The target is phosphopantetheine adenylyltransferase from Bacteroidales.

Target sequence: MTQVSTNKRTALFPGTFNPFTAGHADIARRGLAIFDELIIGVGINASKPKADAEAVLEPIRRLFAGEPRIRVEAYSGLTVDAARQFGATALLRGVRSAKDYDYERDMADINHQLSGIESVILFSKPELGAISSSVVRELQAYGVDTSAFLPK

Starting nanobody, numbered sequentially along the chain: QVQLQESGGGLVQAGSSLRLACAATGSDFVFDNFGWYRQAPGKQRGMVAIILPVGLAFYADSVKGRFTISRDNAKNTVYLQMNSLKPEDTATYYCHAELNPGRGNDDLEENYWGQGTQVTVSS

Predicted complex (target, then binder):
């Protein structure tokens, strides 16, 4: 019989988030219905300048400044090591398609084998899952207004 | 393994229309995004149009109102209807497709480009 836990349940929501989109914000906010705390982990290449990492982190921190249950952190290396370092006991991810599911299932199996950490998957809402960070960046490069795809 | 094949280019008179098609093969998955880009000699490759899986489309200012992007997800094919062609539209047109299996992780993007099809608009 599973013991009822009184410990806080903390999840790591990892990604590159360049930029963090309305779809990512939806997953993060819905994650707080499941977990007591959420860490939005921005994965970075250790060779990147620190200023580049702050350009990704700062908008996310500003977005969630009024939400004490959400921390925003940069990390490098294995995601499961970052989860352990940050005190997360689960990984949170979103999927919108069968291809996403196949990828996330494989990664969840690998991460579990490496660490014992479980992954929790939320299904993206169709209207919020249509746009990627790369499309947002491309549209911005051509002066297209992308405010509808960024979080509010 | 994944290949994009453009077709429909050619030499036409100003004011004419052309329809470009790009068929994606080698994947059983519907691509996330399709786009058309163009590059004239001596210029940088530039965005012409992008279409999302749900059919929402975006256009460069220079083609808005004249060009229409569309997609057939069952055939993994994207189209560009080009009306009221101008000499300034002369370029090599490239099809682009994106798969992103790790949503929120840009390092996992798969980007595919076609070989290009020439469009030449004479005055």
């Amino acid at each position: 019989m599973t013991q009822v836990s009184t410990n806080k349940r903390t999840a790591l929501f990892p990604g590159t988030f360049n930029p963090f989109t309305a779809g990512h914000a939806d997953i993060a906010r819905r994650g707080l219905a499941i977990f007591d705390e959420l860490i939005i982990g921005v994965g970075i290449n250790a060779s990147k300048p620190k200023a580049d990492a702050e350009a990704v982190l700062e908008p996310i921190r500003r977005l969630f400044a009024g939400e004490p249950r959400i921390r925003v952190e940069a990390y490098s290396g294995l995601t499961v090591d970052a989860a352990r370092q940050f005190g997360a006991t689960a990984l949170l991810r979103g999927v919108r398609s069968a291809k996403d599911y196949d990828y996330e299932r494989d990664m969840a199996d690998i991460n579990h084998q490496l660490s014992g950490i479980e992954s929790v998957i939320l299904f993206s809402k169709p209207e919020l899952g249509a746009i990627s960070s790369s499309v947002v960046r491309e549209l911005q490069a051509y002066g297209v207004d992308t405010s509808a795809f960024l979080p509010k | 393994q994944v290949q994009l094949q453009e077709s429909g280019g050619g030499l036409v008179q100003a004011g004419s229309s052309l329809r470009l098609a790009c068929a994606a093969t080698g994947s059983d998955f519907v691509f996330d995004n399709f786009g058309w880009y163009r590059q004239a000699p001596g210029k940088q490759r530039g965005m012409v149009a992008i279409i999302l899986p749900v059919g929402l489309a975006f256009y460069a200012d220079s083609v808005k109102g004249r060009f229409t992007i569309s997609r057939d997800n069952a055939k993994n094919t994207v189209y560009l209807q080009m009306n009221s062609l101008k000499p300034e539209d002369t370029a090599t047109y490239y099809c682009h497709a994106e798969l992103n299996p790790g949503r929120g992780n840009d390092d996992l993007e798969e980007n595919y480009w076609g070989q290009g099809t020439q469009v030449t608009v004479s005055s």

All structures and binding changes here are computed predictions, not laboratory measurements.

## Mutant 1: P101Y

Problem: Binder P101 lies in CDR3, and its contacts are unknown because the starting design cannot be placed reliably on the target. What is the verdict on P101Y?

Solution: Favourable: predicted binding improves greatly. Y101 rests against target K99 and Y103, suggesting that its ring anchors the loop between a lysine's hydrocarbon stem and another aromatic ring. This mutant becomes the running best.

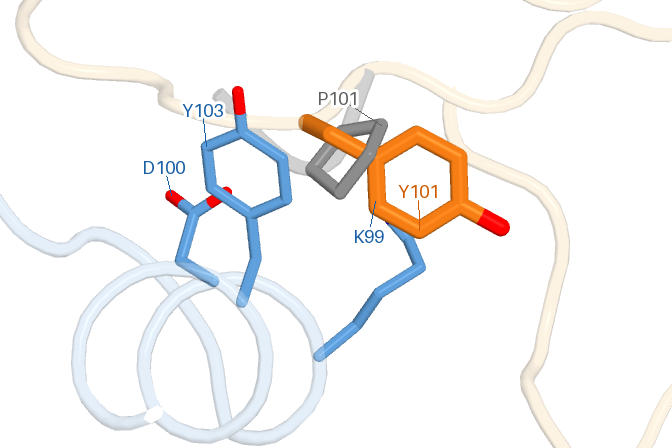
P101Y beside target K99, D100 and Y103, with the old side chain gray, the new one orange and target residues blue. Only one of the repeated predictions is pictured each time, with dashes for its possible hydrogen bonds; only those that persist from model to model count as bonds in the text.

## Mutant 2: G104A

Problem: In CDR3, binder G104 hydrogen-bonds through its backbone to target H24. Is G104A worth making?

Solution: Probably not; binding is predicted to fall. A104 keeps that bond and meets target G94, but binder V54 loses contact with target A130. In this setting, the added methyl may shift the binder's seating. The running best stands.

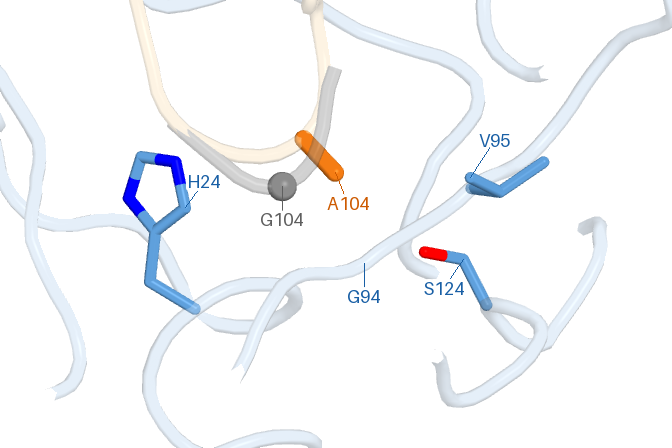
G104A with target H24, G94, V95 and S124.

## Mutant 3: Y101F

Problem: Binder Y101 lies against target K99 and Y103. What happens to binding if Y101F removes its hydroxyl?

Solution: Predicted binding stays about the same. F101 keeps both partners, while the nearby loop trades some hydrogen bonds for others. The ring seems to matter more than the hydroxyl. The running best keeps Y101.

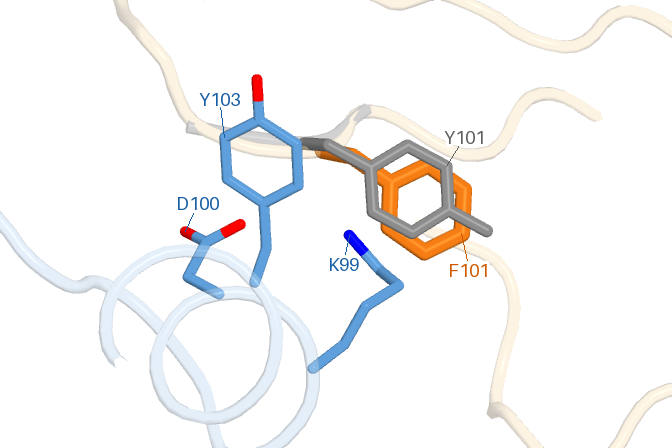
Y101F with target K99, D100 and Y103.

## Mutant 4: G102I

Problem: The backbone of binder G102, in CDR3, hydrogen-bonds to target D100. Is G102I a good or bad idea?

Solution: A bad idea; predicted binding drops sharply, and the binder can no longer be placed reliably. The loop may need glycine's small size or backbone freedom here. G102 stays.

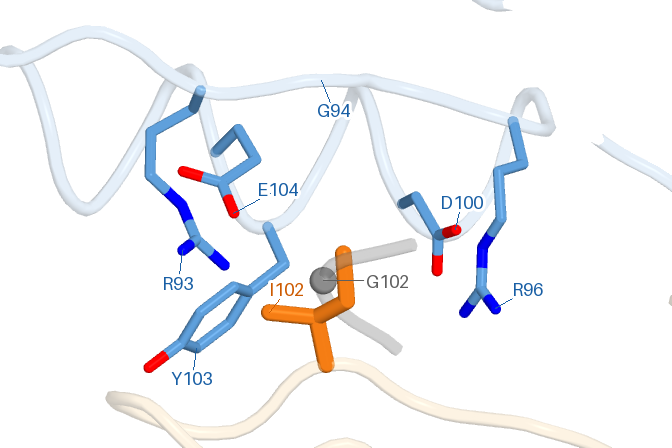
G102I with target R93, D100, Y103 and E104.

## Mutant 5: F29Y

Problem: In CDR1, binder F29 touches target A98 and K99. Is F29Y beneficial, detrimental or neutral?

Solution: Beneficial, by prediction. Y29 keeps those contacts and also touches and hydrogen-bonds to target D102. Pairing a hydroxyl with this acidic residue plausibly explains the gain, although other contacts shift too: binder E110 replaces binder D32 in a salt bridge to target K99. Y29 joins Y101 in the running best.

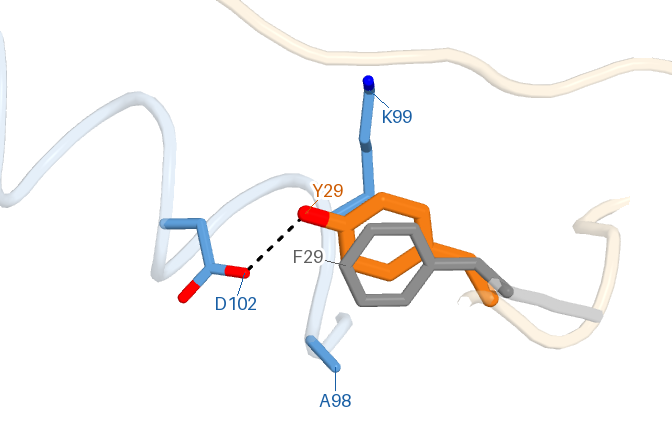
F29Y with target A98, K99 and D102.

## Mutant 6: Y29R

Problem: Binder Y29 now touches target A98 and K99 and hydrogen-bonds to D102. What is the verdict on Y29R?

Solution: Unfavourable, with much weaker predicted binding. R29 gives up those interactions and brings a positive charge near target K99. Repulsion and loss of the ring probably both contribute. Y29 stays.

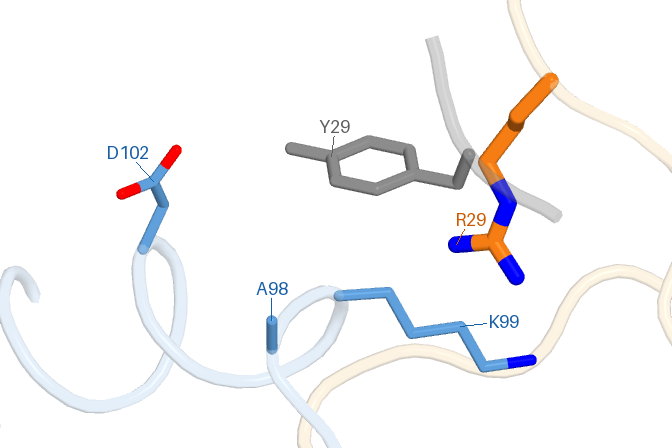
Y29R with target A98, K99 and D102.

## Mutant 7: Y101H

Problem: In the running best, binder Y101 contacts target K99, D100 and Y103. Is Y101H worth making?

Solution: Probably not; weaker binding is expected. H101 still meets target K99 and Y103 but loses D100. Its smaller, more polar ring may cover this surface less well than tyrosine or phenylalanine does. Y101 is retained.

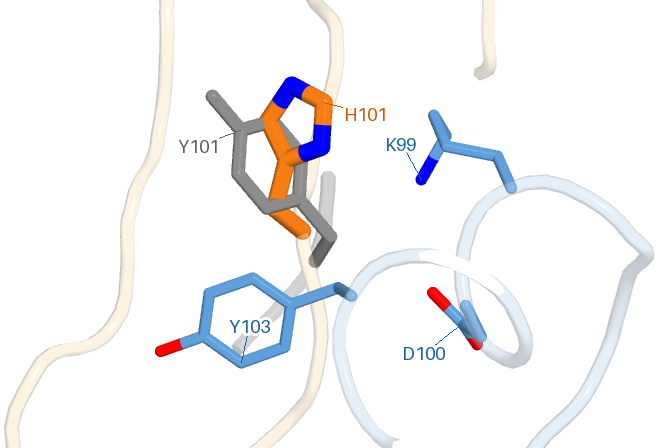
Y101H with target K99, D100 and Y103.

## Mutant 8: N105Y

Problem: Binder N105, in CDR3, only grazes target R93. What happens to binding with N105Y?

Solution: Predicted binding essentially stays put. Y105 settles against target P14, G15 and R93, but other contacts rearrange, and binder E110 loses its salt bridge to target K99 as binder D32 regains one. Gains and losses may cancel. The running best is unchanged.

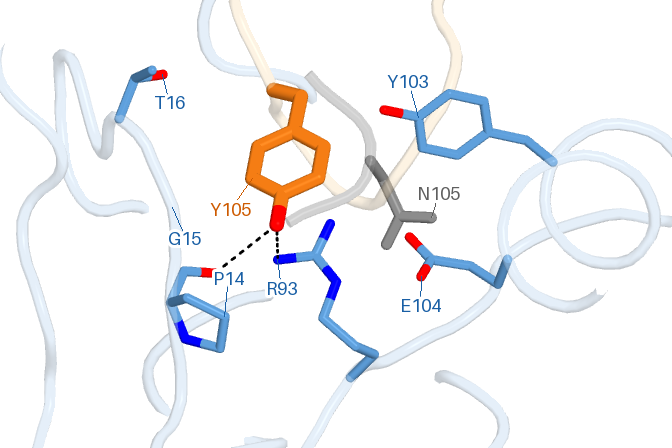
N105Y with target P14, G15 and R93, the old binder overlaid on the new pose.

## Mutant 9: Y101V and D106M

Problem: In CDR3, binder Y101 contacts target K99, D100 and Y103, while binder D106 hydrogen-bonds to target S133. Is Y101V plus D106M a good or bad idea?

Solution: A bad idea; modelled binding falls steeply, and no dependable pose emerges. Losing either the aromatic ring or the polar contact could be responsible, and this mutant cannot separate them. Neither replacement is kept.

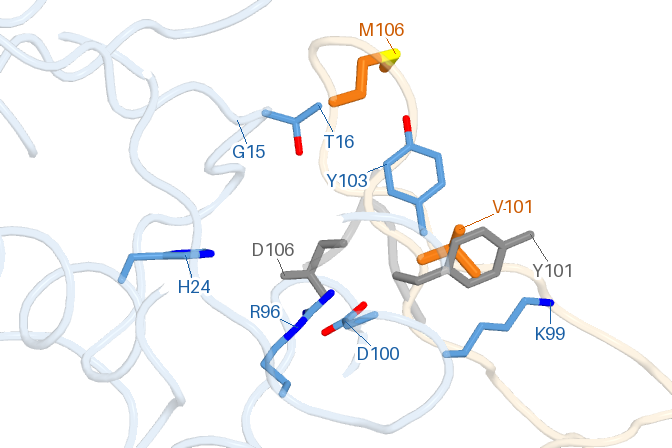
Y101V and D106M with target T16, K99, D100 and Y103.

## Mutant 10: G102L

Problem: Binder G102 still makes its backbone hydrogen bond to target D100. Which label fits G102L: beneficial, detrimental or neutral?

Solution: Strongly detrimental, by prediction. L102 reaches target R93, but the backbone bond disappears and binder L108 parts from target Y103. Together with the isoleucine result, this suggests that bulk here distorts the loop. G102 stays.

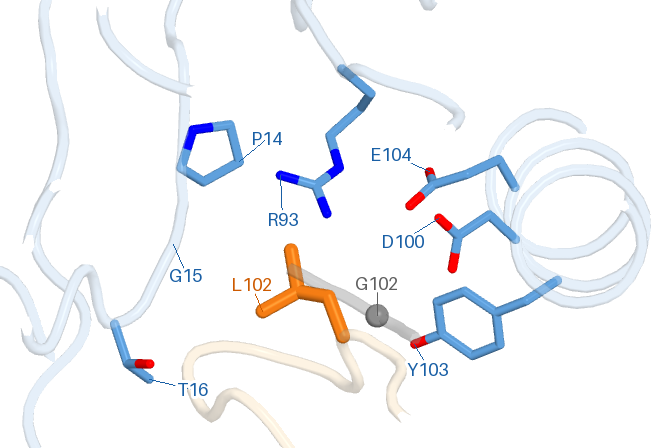
G102L with target R93, D100 and Y103.

## Mutant 11: D106Y

Problem: Binder D106 hydrogen-bonds to target S133. What is the verdict on D106Y?

Solution: Unfavourable, with weaker computed binding. Y106 loses the bond and merely brushes target T16. A compact hydrogen-bond acceptor probably suits this polar spot better than a large ring. The running best keeps D106.

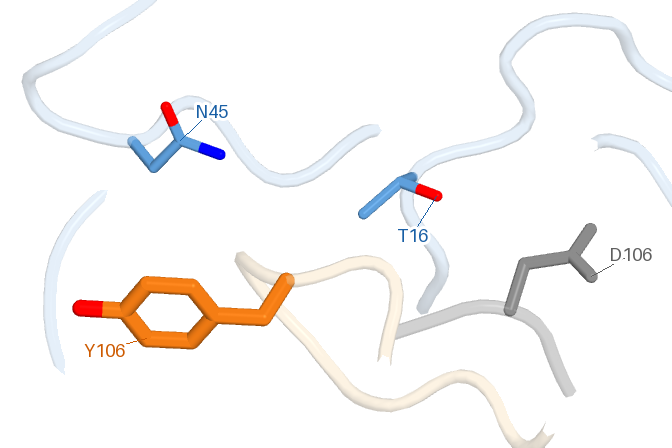
D106Y with target T16 and N45, the old binder overlaid on the new pose.

## Mutant 12: P53L and N105H

Problem: Binder P53, in CDR2, touches target A130, and binder N105 grazes target R93. Is P53L plus N105H worth making?

Solution: Not for binding; little change is expected. L53 finds no consistent partner, while H105 lies against target R93 and hydrogen-bonds to it. The replacements may offset each other, or each may matter little. Neither is carried forward.

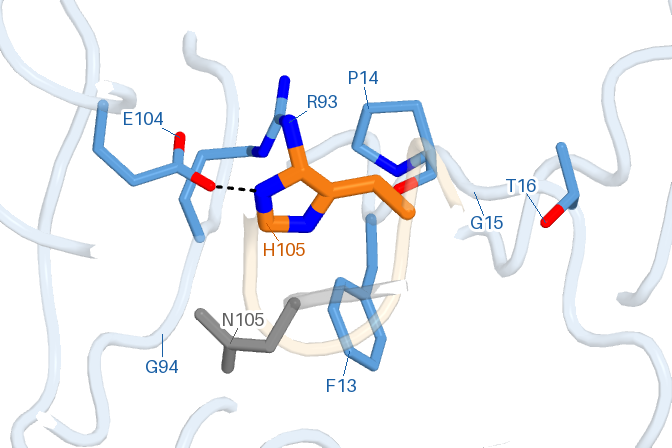
N105H with target P14, G15 and R93, the old binder overlaid on the new pose.

## Mutant 13: E110P

Problem: Binder E110, in CDR3, forms a salt bridge with target K99. What happens to binding with E110P?

Solution: Predicted binding decreases greatly, and the binder's placement becomes uncertain. Mutants 8 and 12 lose this bridge without penalty, though binder D32 takes it over there. Proline's restriction of the backbone may therefore matter more than the missing charge. E110 stays.

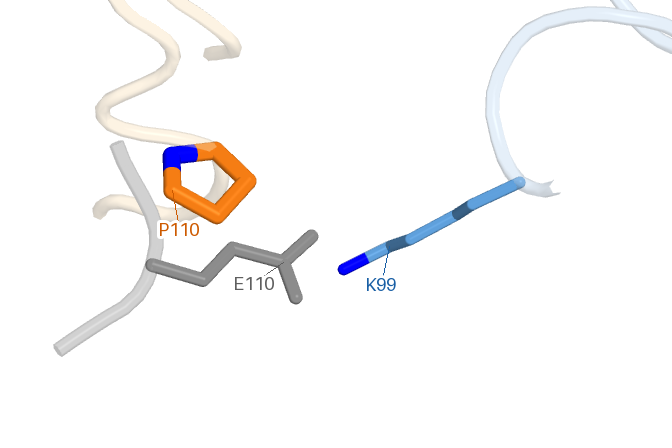
E110P with target K99.

## Mutant 14: R103M

Problem: Binder R103, in CDR3, makes only glancing contact with target P14, G15, T16, R93 and E104. Is R103M a good or bad idea?

Solution: A good idea; predicted affinity rises. M103 nestles among target G23, H24, I27, G94 and R96, and its backbone hydrogen-bonds to target R93. Binder G104 also gains a backbone bond with target T16. A flexible, nonpolar side chain likely fits this pocket while avoiding extra positive charge near the target's arginines. M103 enters the running best.

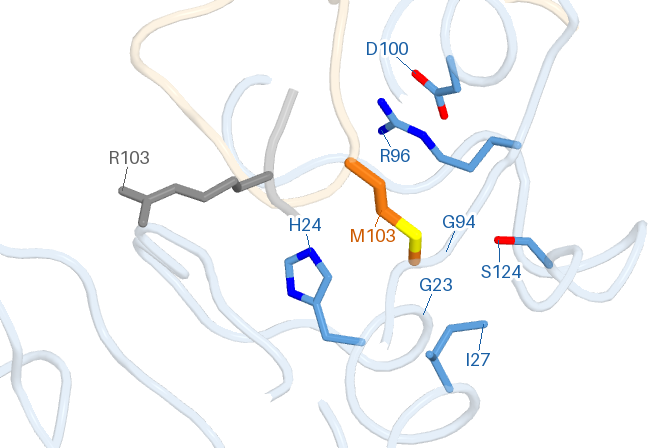
R103M with target G23, H24, I27, G94 and R96, the old binder overlaid on the new pose.

## Mutant 15: L56R and G104A

Problem: Binder L56, in CDR2, touches target F149, and the backbone of binder G104 now hydrogen-bonds to target T16, F17 and H24. Is L56R plus G104A beneficial, detrimental or neutral?

Solution: Beneficial, by prediction. R56 still touches target F149. A104 keeps the bonds to target T16 and rests against F17 and H24 instead of bonding to them. Binder N105 and D106 gain hydrogen bonds to target R93 and N18 respectively, while binder D107 loses a salt bridge to target K48.

G104A alone is unfavourable in mutant 2, so either the loop containing M103 now accommodates alanine or R56 outweighs its cost. Neither replacement can be credited separately, and both are kept.

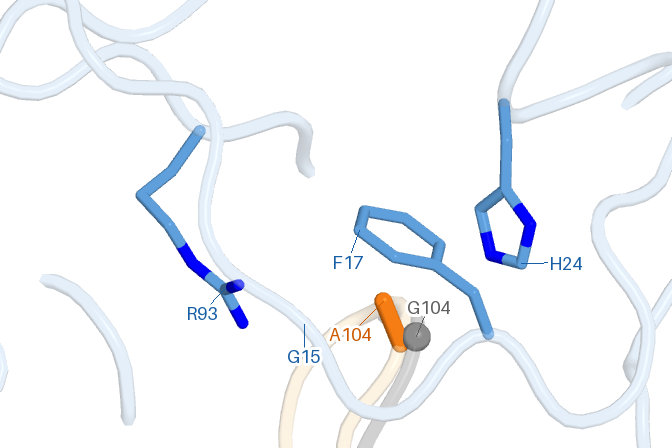
G104A with target G15, F17, H24 and R93.

## What the predictions favour

The overall best design carries F29Y, L56R, P101Y, R103M and G104A. It has a confidently modelled interface and is predicted to bind far better than the start.

Final sequence: QVQLQESGGGLVQAGSSLRLACAATGSDYVFDNFGWYRQAPGKQRGMVAIILPVGRAFYADSVKGRFTISRDNAKNTVYLQMNSLKPEDTATYYCHAELNYGMANDDLEENYWGQGTQVTVSS

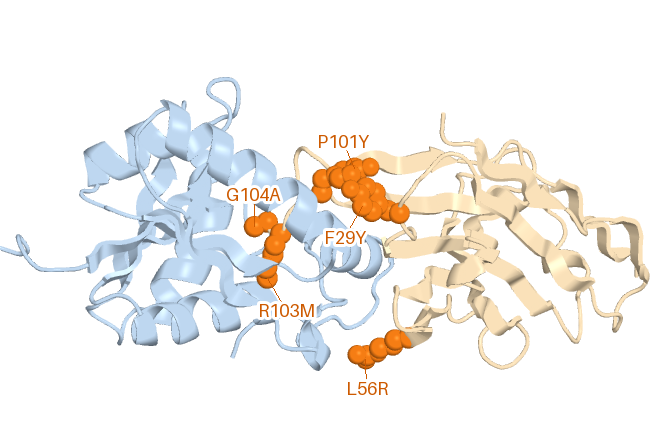
The final complex, with the target pale blue, the binder pale orange and side chains that differ from the start as orange spheres.

CDR3 carries much of the modelled interface. The predictions favour tyrosine or phenylalanine at binder position 101, against target K99 and Y103, then glycine at 102 and methionine at 103, in the pocket by target H24 and I27. Binder position 104 stays small and bonds through its backbone, with alanine's value unresolved. Position 105 tolerates variety, while 106 favours aspartate, which ends up bonding to target T16, N18 and R137.

Outside CDR3, tyrosine is favoured at binder position 29, where it reaches target D102. Binder Y37, M47, I50, L52 and F58 cover a largely hydrophobic surface around target V135, E138, L139, Y142 and F149, although no mutant tests them.

The predictions argue against bulk at binder positions 102 and 106, a smaller or more polar side chain at 101, proline at 110, and positive charge at 29, next to target K99.